# Tuning a nanobody against a bacterial methyltransferase

The target is demethylmenaquinone methyltransferase from an Acidobacteriota bacterium. The site spans strand residues, neighboring helices and loops, and parts of both ends of the chain.

Target sequence: MSGYSYSTGEKQWADRMRAMFGSIARRYDLLNHLLSLNTDRYWRKVCVREVLRRTADAGPRVLDLGCGTADLSLAFPASSRVFAGDFSLPMLKMAKRKIRGAGIGRCVALLAADALMLPFEDAVFDAVVSAFVVRNLANRAAGVSEMKRVLRPGGLVGILDFGMPAMPLLGGLYRFYFFQVLPRIGRLVSEVSDAYRYLPQSVGEFPGPEALVRELEQAGFLEVQASSLTGGIAVLWTGRVPGGGFPGPAVPACRPRSL

Starting nanobody: QVQLQESGGGLVQAGGSLRLSCTTSGFTVSDAAGSWFRQAPGEEREFVGRIAFFGSRTRYADSVKGRFTISRDNAKNTFYLQMNSLKTEDTAVYYCAALIVDEVDFYWGQGTQVTVSS

Computed backbone of the complex, before any changes:
């Protein structure tokens, strides 16, 4: 039910991704831990720390785009005002349960959203973050453009996703695990076997760190950086919207859902 | 309980104008992104337009851009769809929908019929 004008190929891709992630919502955290060799929690902490360090606002407004089950959102401190969006309703239902379990003081608001047509004004957020989502977008340029649009001048984007290690031995061992071992484990768990094939393949097909740097620069981000994590197994891209000092439209702080 | 109810539909001649209203309850329209969809007989539901959370930014399907305008009235807790320069192809049931902060589903109205005659 997105308002984005998908091409035929983009629609087929988006429908495939929605169906696959919807069917695996309960096992999504397990898949991420297996894919990352259980280092994804660390990578999320690094992403949050870097974003907060560079966003110097008390209580920044943050959009977690493609939040899944909200692990990145929940890594932000309670002083952050986080809006967590995903197009997968099964993922959002799991996220809602996880947020309830994480404690009362959290400021995370959920909503259904298509990354290619966000339901927000221009220049609303201090930061936009996205973890393990950008490789799955039907149109990466449109998604990056929307991230920039909703960021205030001087606002920061933080994108966390898998990379391929450049080191010969580490890269070889990781590629062997990723393309040979992990899909075979997935075949033993029949209900998620397509996800175990897709996820390693999508990482191999995702453009290298320099390509996304160029895409962010082409969208108009400044200070674009790509930082390798865990020997290049993950990459954190950051970029900043030109300008500064623009007050965004009023957006309420996170508040408890009422009665 | 979240509820949306459309009104203002009817018969209008091609080239004419019509304003649809979506009266809401159970939430504040400022806390929502309001959307309009339409469905012609035998066709799938088609996006018409959306107004953003907390503001006035609007987006429209190409088929209606320049002719339709979405707005909200926070005092009346209502979303509007102003339809100008109507064409026979605009004949459909029009639905209001809302994305609400901390709700994980879309909420839909019952629909209102718009018929554009030549």
């Amino acid at each position: 039910m997105s308002g984005y004008s998908y091409s035929t190929g983009e629609k087929q891709w988006a429908d495939r991704m929605r169906a696959m992630f919807g069917s695996i919502a309960r096992r999504y955290d397990l898949l991420n831990h297996l894919l990352s060799l259980n280092t994804d929690r660390y990578w999320r902490k690094v992403c949050v720390r870097e974003v907060l360090r560079r966003t110097a606002d008390a209580g920044p407004r943050v959009l977690d785009l493609g939040c899944g089950t909200a692990d990145l959102s929940l890594a932000f401190p309670a002083s952050s005002r986080v809006f967590a969006g995903d197009f997968s309703l099964p993922m959002l239902k799991m996220a809602k349960r996880k947020i309830r379990g994480a404690g009362i003081g959290r400021c995370v608001a959920l909503l259904a959203a298509d990354a290619l047509m966000l339901p927000f004004e221009d220049a609303v957020f201090d930061a936009v973050v996205s973890a393990f989502v950008v490789r799955n977008l039907a149109n990466r340029a449109a998604g990056v453009s929307e991230m920039k649009r909703v960021l205030r001048p001087g606002g920061l984007v933080g994108i966390l996703d898998f990379g391929m290690p450049a080191m010969p031995l580490l890269g070889g061992l990781y590629r062997f695990y990723f393309f040979q071992v992990l899909p075979r484990i997935g075949r033993l768990v029949s209900e998620v076997s397509d996800a175990y094939r897709y996820l390693p393949q999508s990482v191999g097909e995702f453009p290298g760190p320099e390509a996304l740097v160029r895409e962010l620069e082409q969208a108009g981000f400044l200070e674009v950086q790509a930082s390798s994590l865990t020997g290049g197994i993950a990459v954190l891209w950051t970029g900043r919207v030109p300008g500064g000092g623009f007050p965004g439209p009023a957006v309420p702080a996170c508040r408890p859902r009422s009665l | 309980q979240v509820q949306l109810q459309e009104s203002g539909g009817g018969l209008v001649q091609a080239g004419g104008s019509l304003r649809l209203s979506c009266t809401t309850s159970g939430f504040t329209v400022s806390d929502a992104a309001g959307s309009w969809f339409r469905q012609a007989p035998g066709e799938e539901r088609e996006f018409v337009g959306r107004i953003a959370f907390f503001g006035s930014r609007t987006r429209y399907a190409d088929s209606v851009k320049g002719r339709f305008t979405i707005s909200r009235d926070n005092a009346k807790n209502t979303f509007y769809l102003q339809m100008n320069s109507l064409k026979t192809e605009d004949t459909a049931v029009y639905y209001c929908a809302a994305l609400i902060v901390d709700e994980v589903d879309f909420y839909w109205g019952q629909g209102t019929q718009v018929t554009v005659s030549s």

Every structure and change in binding described here is predicted, and none has been measured. Residues are numbered sequentially along each chain, not by an antibody scheme. Each round makes one substitution in the nanobody that is the running best.

## CDR3 beside the N-terminus and a helix

What happens when p.Phe106Glu trades an aromatic ring in CDR3 for an acid? The variant ranks better and becomes the running best. Phe106 rests against the target's Met1, whereas Glu106 hydrogen-bonds to that residue's backbone, suggesting that the chain end suits a polar partner. The binder's Val104 also gains contact with target Leu89.

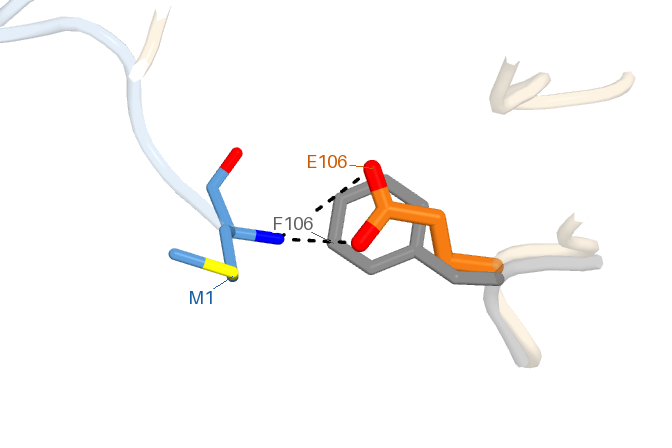
The p.Phe106Glu substitution beside target Met1, with the old side chain gray, the new one orange and the target blue. Here and below, any dashes link polar atoms that lie close in one sampled model; some don't hold up in repeat predictions, and the text doesn't count them.

Does one more carbon matter in p.Val104Ile, also in CDR3? This design is expected to be a stronger binder, and the substitution is kept. Isoleucine retains valine's contacts with target Leu89, Leu92 and Leu110 and reaches Lys93 too, probably filling this largely hydrophobic patch more fully.

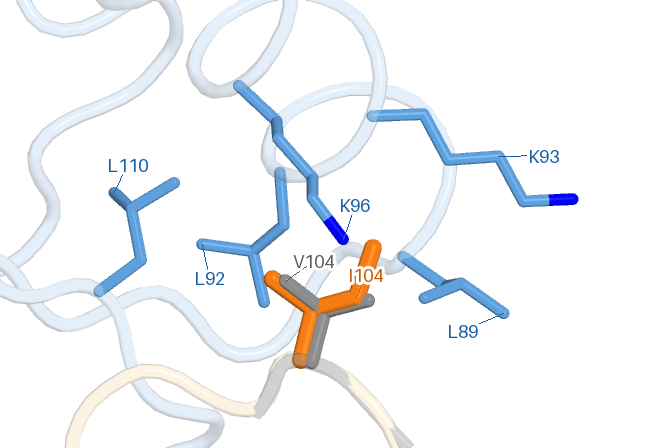
The p.Val104Ile substitution among target Leu89, Leu92, Lys93 and Leu110.

## CDR1 and CDR2 around the target's Pro119 loop

How does CDR2 respond when p.Phe53Gly removes a side chain? The design ranks worse, so phenylalanine stays. Glycine preserves a backbone hydrogen bond to target Pro119 but loses another to Glu121, along with the ring's packing against Pro119 and Phe120. That nonpolar surface seems to need covering.

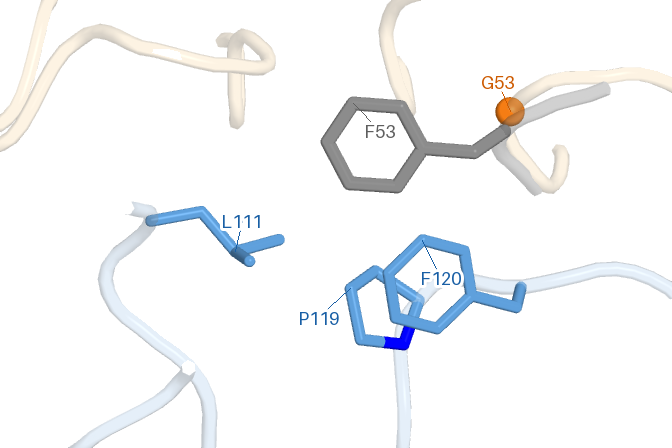
The p.Phe53Gly substitution near target Leu111, Pro119 and Phe120.

What about adding bulk to CDR1 with p.Ala33Tyr? A weaker binder is predicted, and alanine is retained. Alanine only grazes target Pro119, while tyrosine lies against Leu111 and Pro119 and hydrogen-bonds to the Ala112 backbone. However, the binder's Phe53 gives up its Pro119 packing and Glu121 hydrogen bond, meeting target Phe83 and Pro252 instead. Tyrosine may be crowding a useful neighbor.

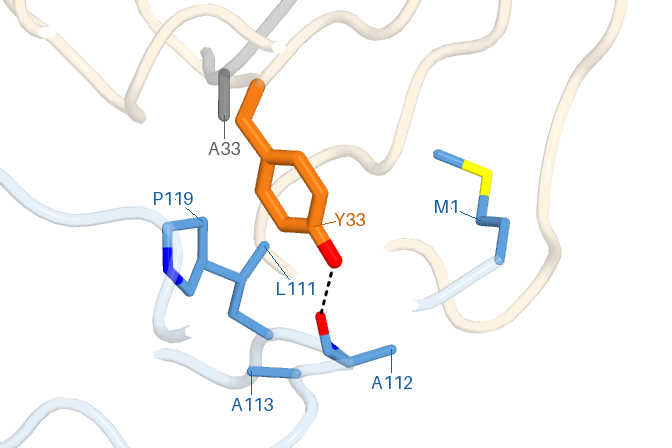
The p.Ala33Tyr substitution near target Leu111, Ala112 and Pro119.

What follows when p.Arg57Ser takes a positive charge out of CDR2? The variant ranks better and is carried forward. Arginine forms a salt bridge with target Asp122 but also lies against the like-charged Arg149. Serine drops both, keeps the backbone hydrogen bond to target Glu121 and nestles against that residue. Relief from repulsion plausibly outweighs the lost bridge.

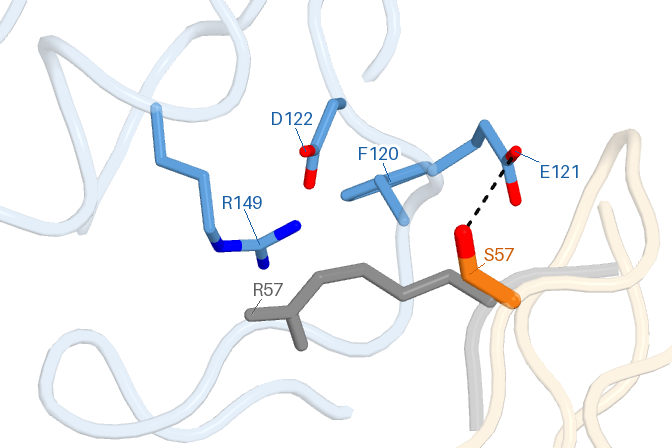
The p.Arg57Ser substitution with target Glu121, Asp122 and Arg149.

## The strands, the C-terminal tail and their surroundings

What does reversing a CDR3 charge with p.Asp102Arg do? The result ranks far worse and is set aside. Both residues touch target Ala109 and pair backbone to backbone with Leu110, but only aspartate also bonds to the Leu110 backbone through its side chain. Arginine instead meets target Arg255 and Arg257, where like charges may cost more than its new hydrogen bond to the Arg255 backbone returns.

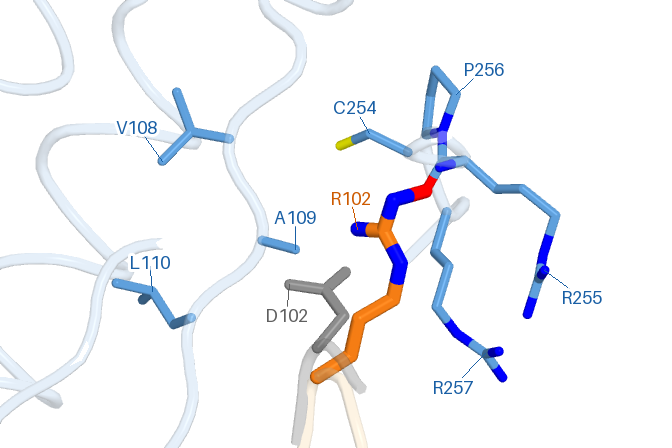
The p.Asp102Arg substitution near target Ala109, Leu110, Arg255 and Arg257.

How does a flexible chain compare with a ring in CDR2's p.Phe54Met? The variant is expected to be a weaker binder and is not kept. Phenylalanine spans target Phe83, Phe120, Val251 and Pro252, while methionine reaches only Pro252. A broad ring appears better at bridging these hydrophobic residues.

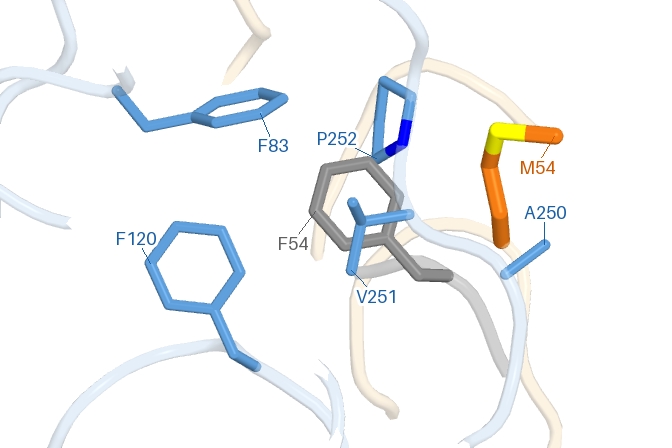
The p.Phe54Met substitution among target Phe83, Phe120, Val251 and Pro252.

What comes of lengthening a CDR3 side chain with p.Val101Leu? The design ranks about the same, so the running best keeps valine. Valine skims target Phe83, Ala109 and Leu110, and leucine settles more closely against the first two. The extra contact brings no evident benefit.

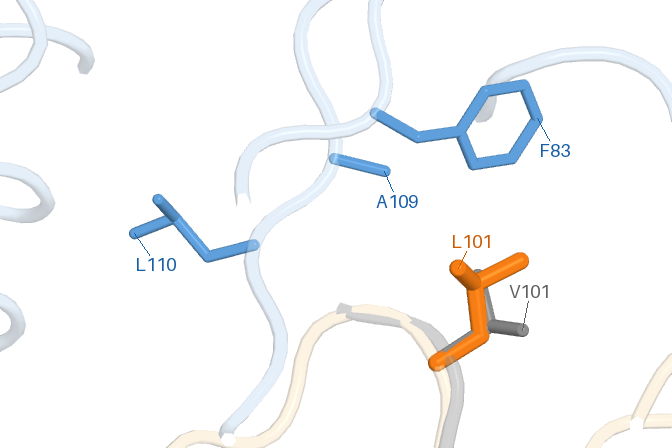
The p.Val101Leu substitution beside target Phe83, Ala109 and Leu110.

And a much larger step in CDR3, p.Ala98Trp? Predicted binding is essentially unchanged, and alanine stays. Either residue merely brushes the target's Met1, so this side chain probably points away from the interface.

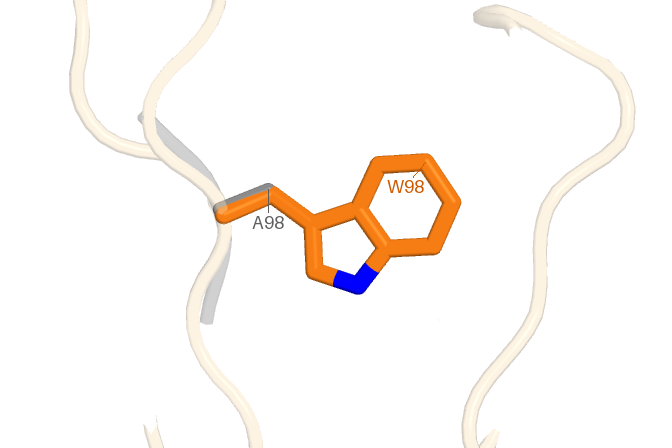
The p.Ala98Trp substitution, with no target residue close enough to be drawn.

## The helix patch and the N-terminus

How does an aromatic ring fare in CDR3 with p.Ile104Phe? It ranks far worse, leaving isoleucine in place. Phenylalanine still meets target Leu89, Leu92 and Leu110 but exchanges Lys93 for Lys96. Meanwhile, the binder's Asp102 loses its packing against target Ala109, and its Glu106 loses the hydrogen bond to Met1. The ring may be large enough to unseat the loop.

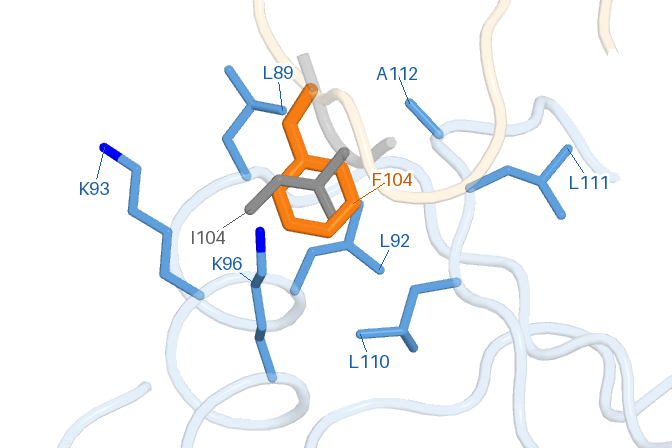
The p.Ile104Phe substitution among target Leu89, Leu92, Lys93, Lys96 and Leu110.

What if p.Glu106Tyr gives CDR3 a ring bearing a hydroxyl? The design is expected to be a much weaker binder, so glutamate remains. Tyrosine touches target Met1 without hydrogen-bonding to its backbone, and the binder's Arg50 loses its own bond there. As with phenylalanine, packing alone seems a poor replacement for the acid's interaction.

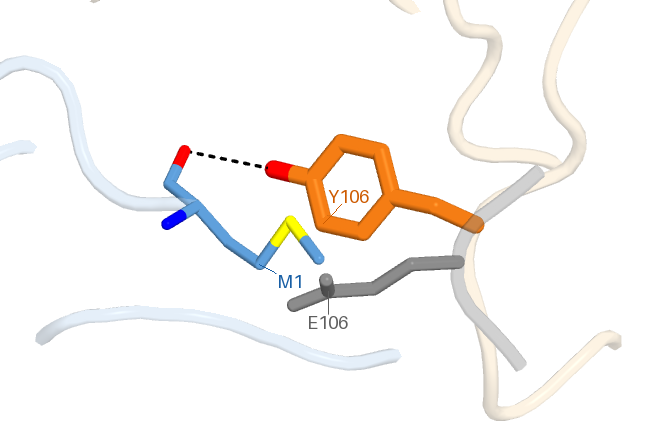
The p.Glu106Tyr substitution beside target Met1.

## The strand edge and the adjoining loop

Does length matter when p.Asp102Glu keeps the charge in CDR3? This variant ranks worse and is dropped. Contact with target Ala109 and backbone pairing with Leu110 survive, but the side-chain hydrogen bond to Leu110 disappears, as it does with arginine. Aspartate's shorter reach apparently positions that bond.

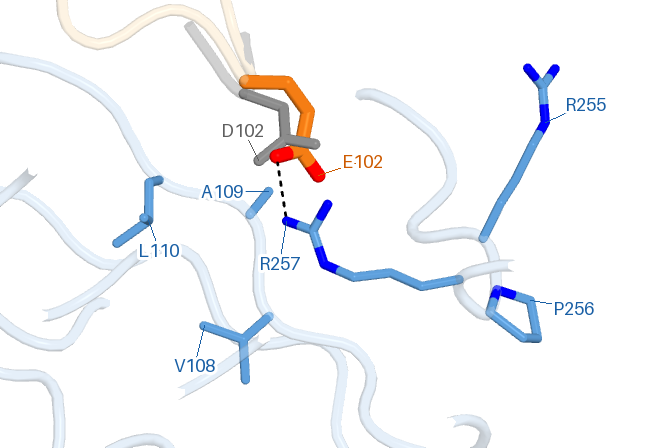
The p.Asp102Glu substitution near target Val108, Ala109 and Leu110.

What does a small acid do in CDR1, as in p.Ala33Asp? The design ranks far worse, and alanine again stays. Alanine lightly touches target Pro119, but the variant cannot be placed reliably on the target, so its contacts offer no explanation. Burying a charge beside a nonpolar surface is one possible cost.

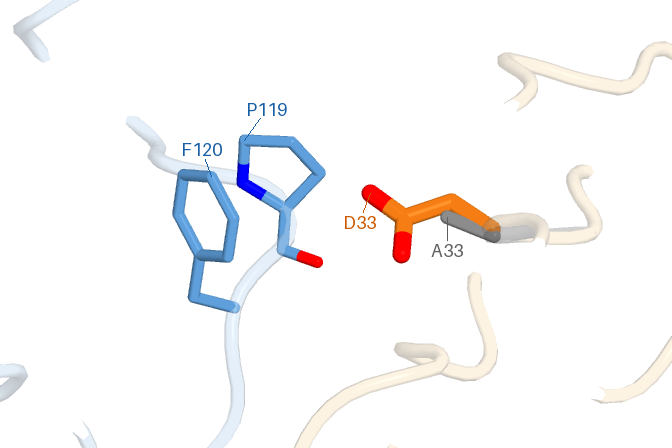
The p.Ala33Asp variant laid onto the earlier design's pose, near target Pro119 and Phe120.

How does exchanging a CDR3 acid for a ring, p.Glu103Phe, turn out? A much weaker binder is expected, and the substitution is not kept. Glu103 pairs its backbone with that of target Leu110, whereas phenylalanine makes only glancing contact with Leu110, Leu111 and Ala112. Since the lost bond belongs to the backbone, the side chain may act by altering the loop's position.

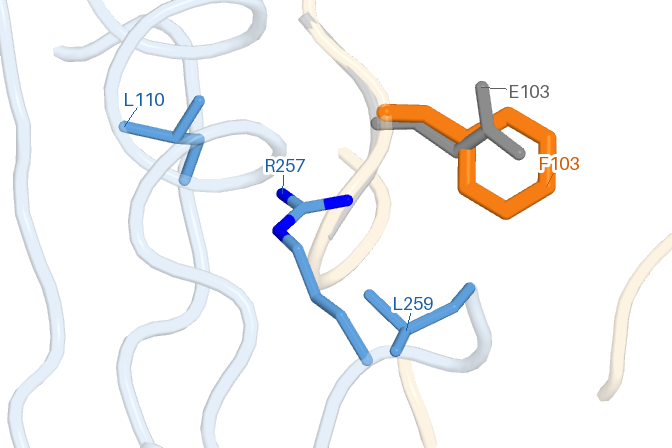
The p.Glu103Phe substitution near target Leu110, Arg257 and Leu259.

## The whole interface

The best design overall carries p.Arg57Ser, p.Val104Ile and p.Phe106Glu. It ranks far better than the start, and its interface is predicted with moderate confidence.

Final nanobody: QVQLQESGGGLVQAGGSLRLSCTTSGFTVSDAAGSWFRQAPGEEREFVGRIAFFGSSTRYADSVKGRFTISRDNAKNTFYLQMNSLKTEDTAVYYCAALIVDEIDEYWGQGTQVTVSS

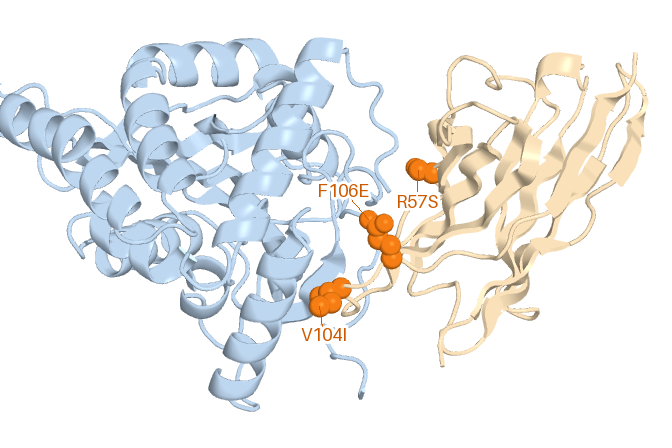
The final complex, with the target pale blue, the binder pale orange and side chains that differ from the start as orange spheres.

In CDR2, the predictions favor aromatic rings at binder positions 53 and 54 to cover the hydrophobic surface around target Phe120, and a small neutral residue at 57, near target Arg149. In CDR3, they favor aspartate at 102 and glutamate at 103 along the target's Leu110 backbone, isoleucine at 104 against the helix leucines, and glutamate at 106 to hydrogen-bond with target Met1.

They disfavor bulk or an acid at binder position 33, arginine at 57, longer side chains at 102, and aromatic rings at 103, 104 or 106. Extra size at 98 or 101 is tolerated but brings no predicted gain.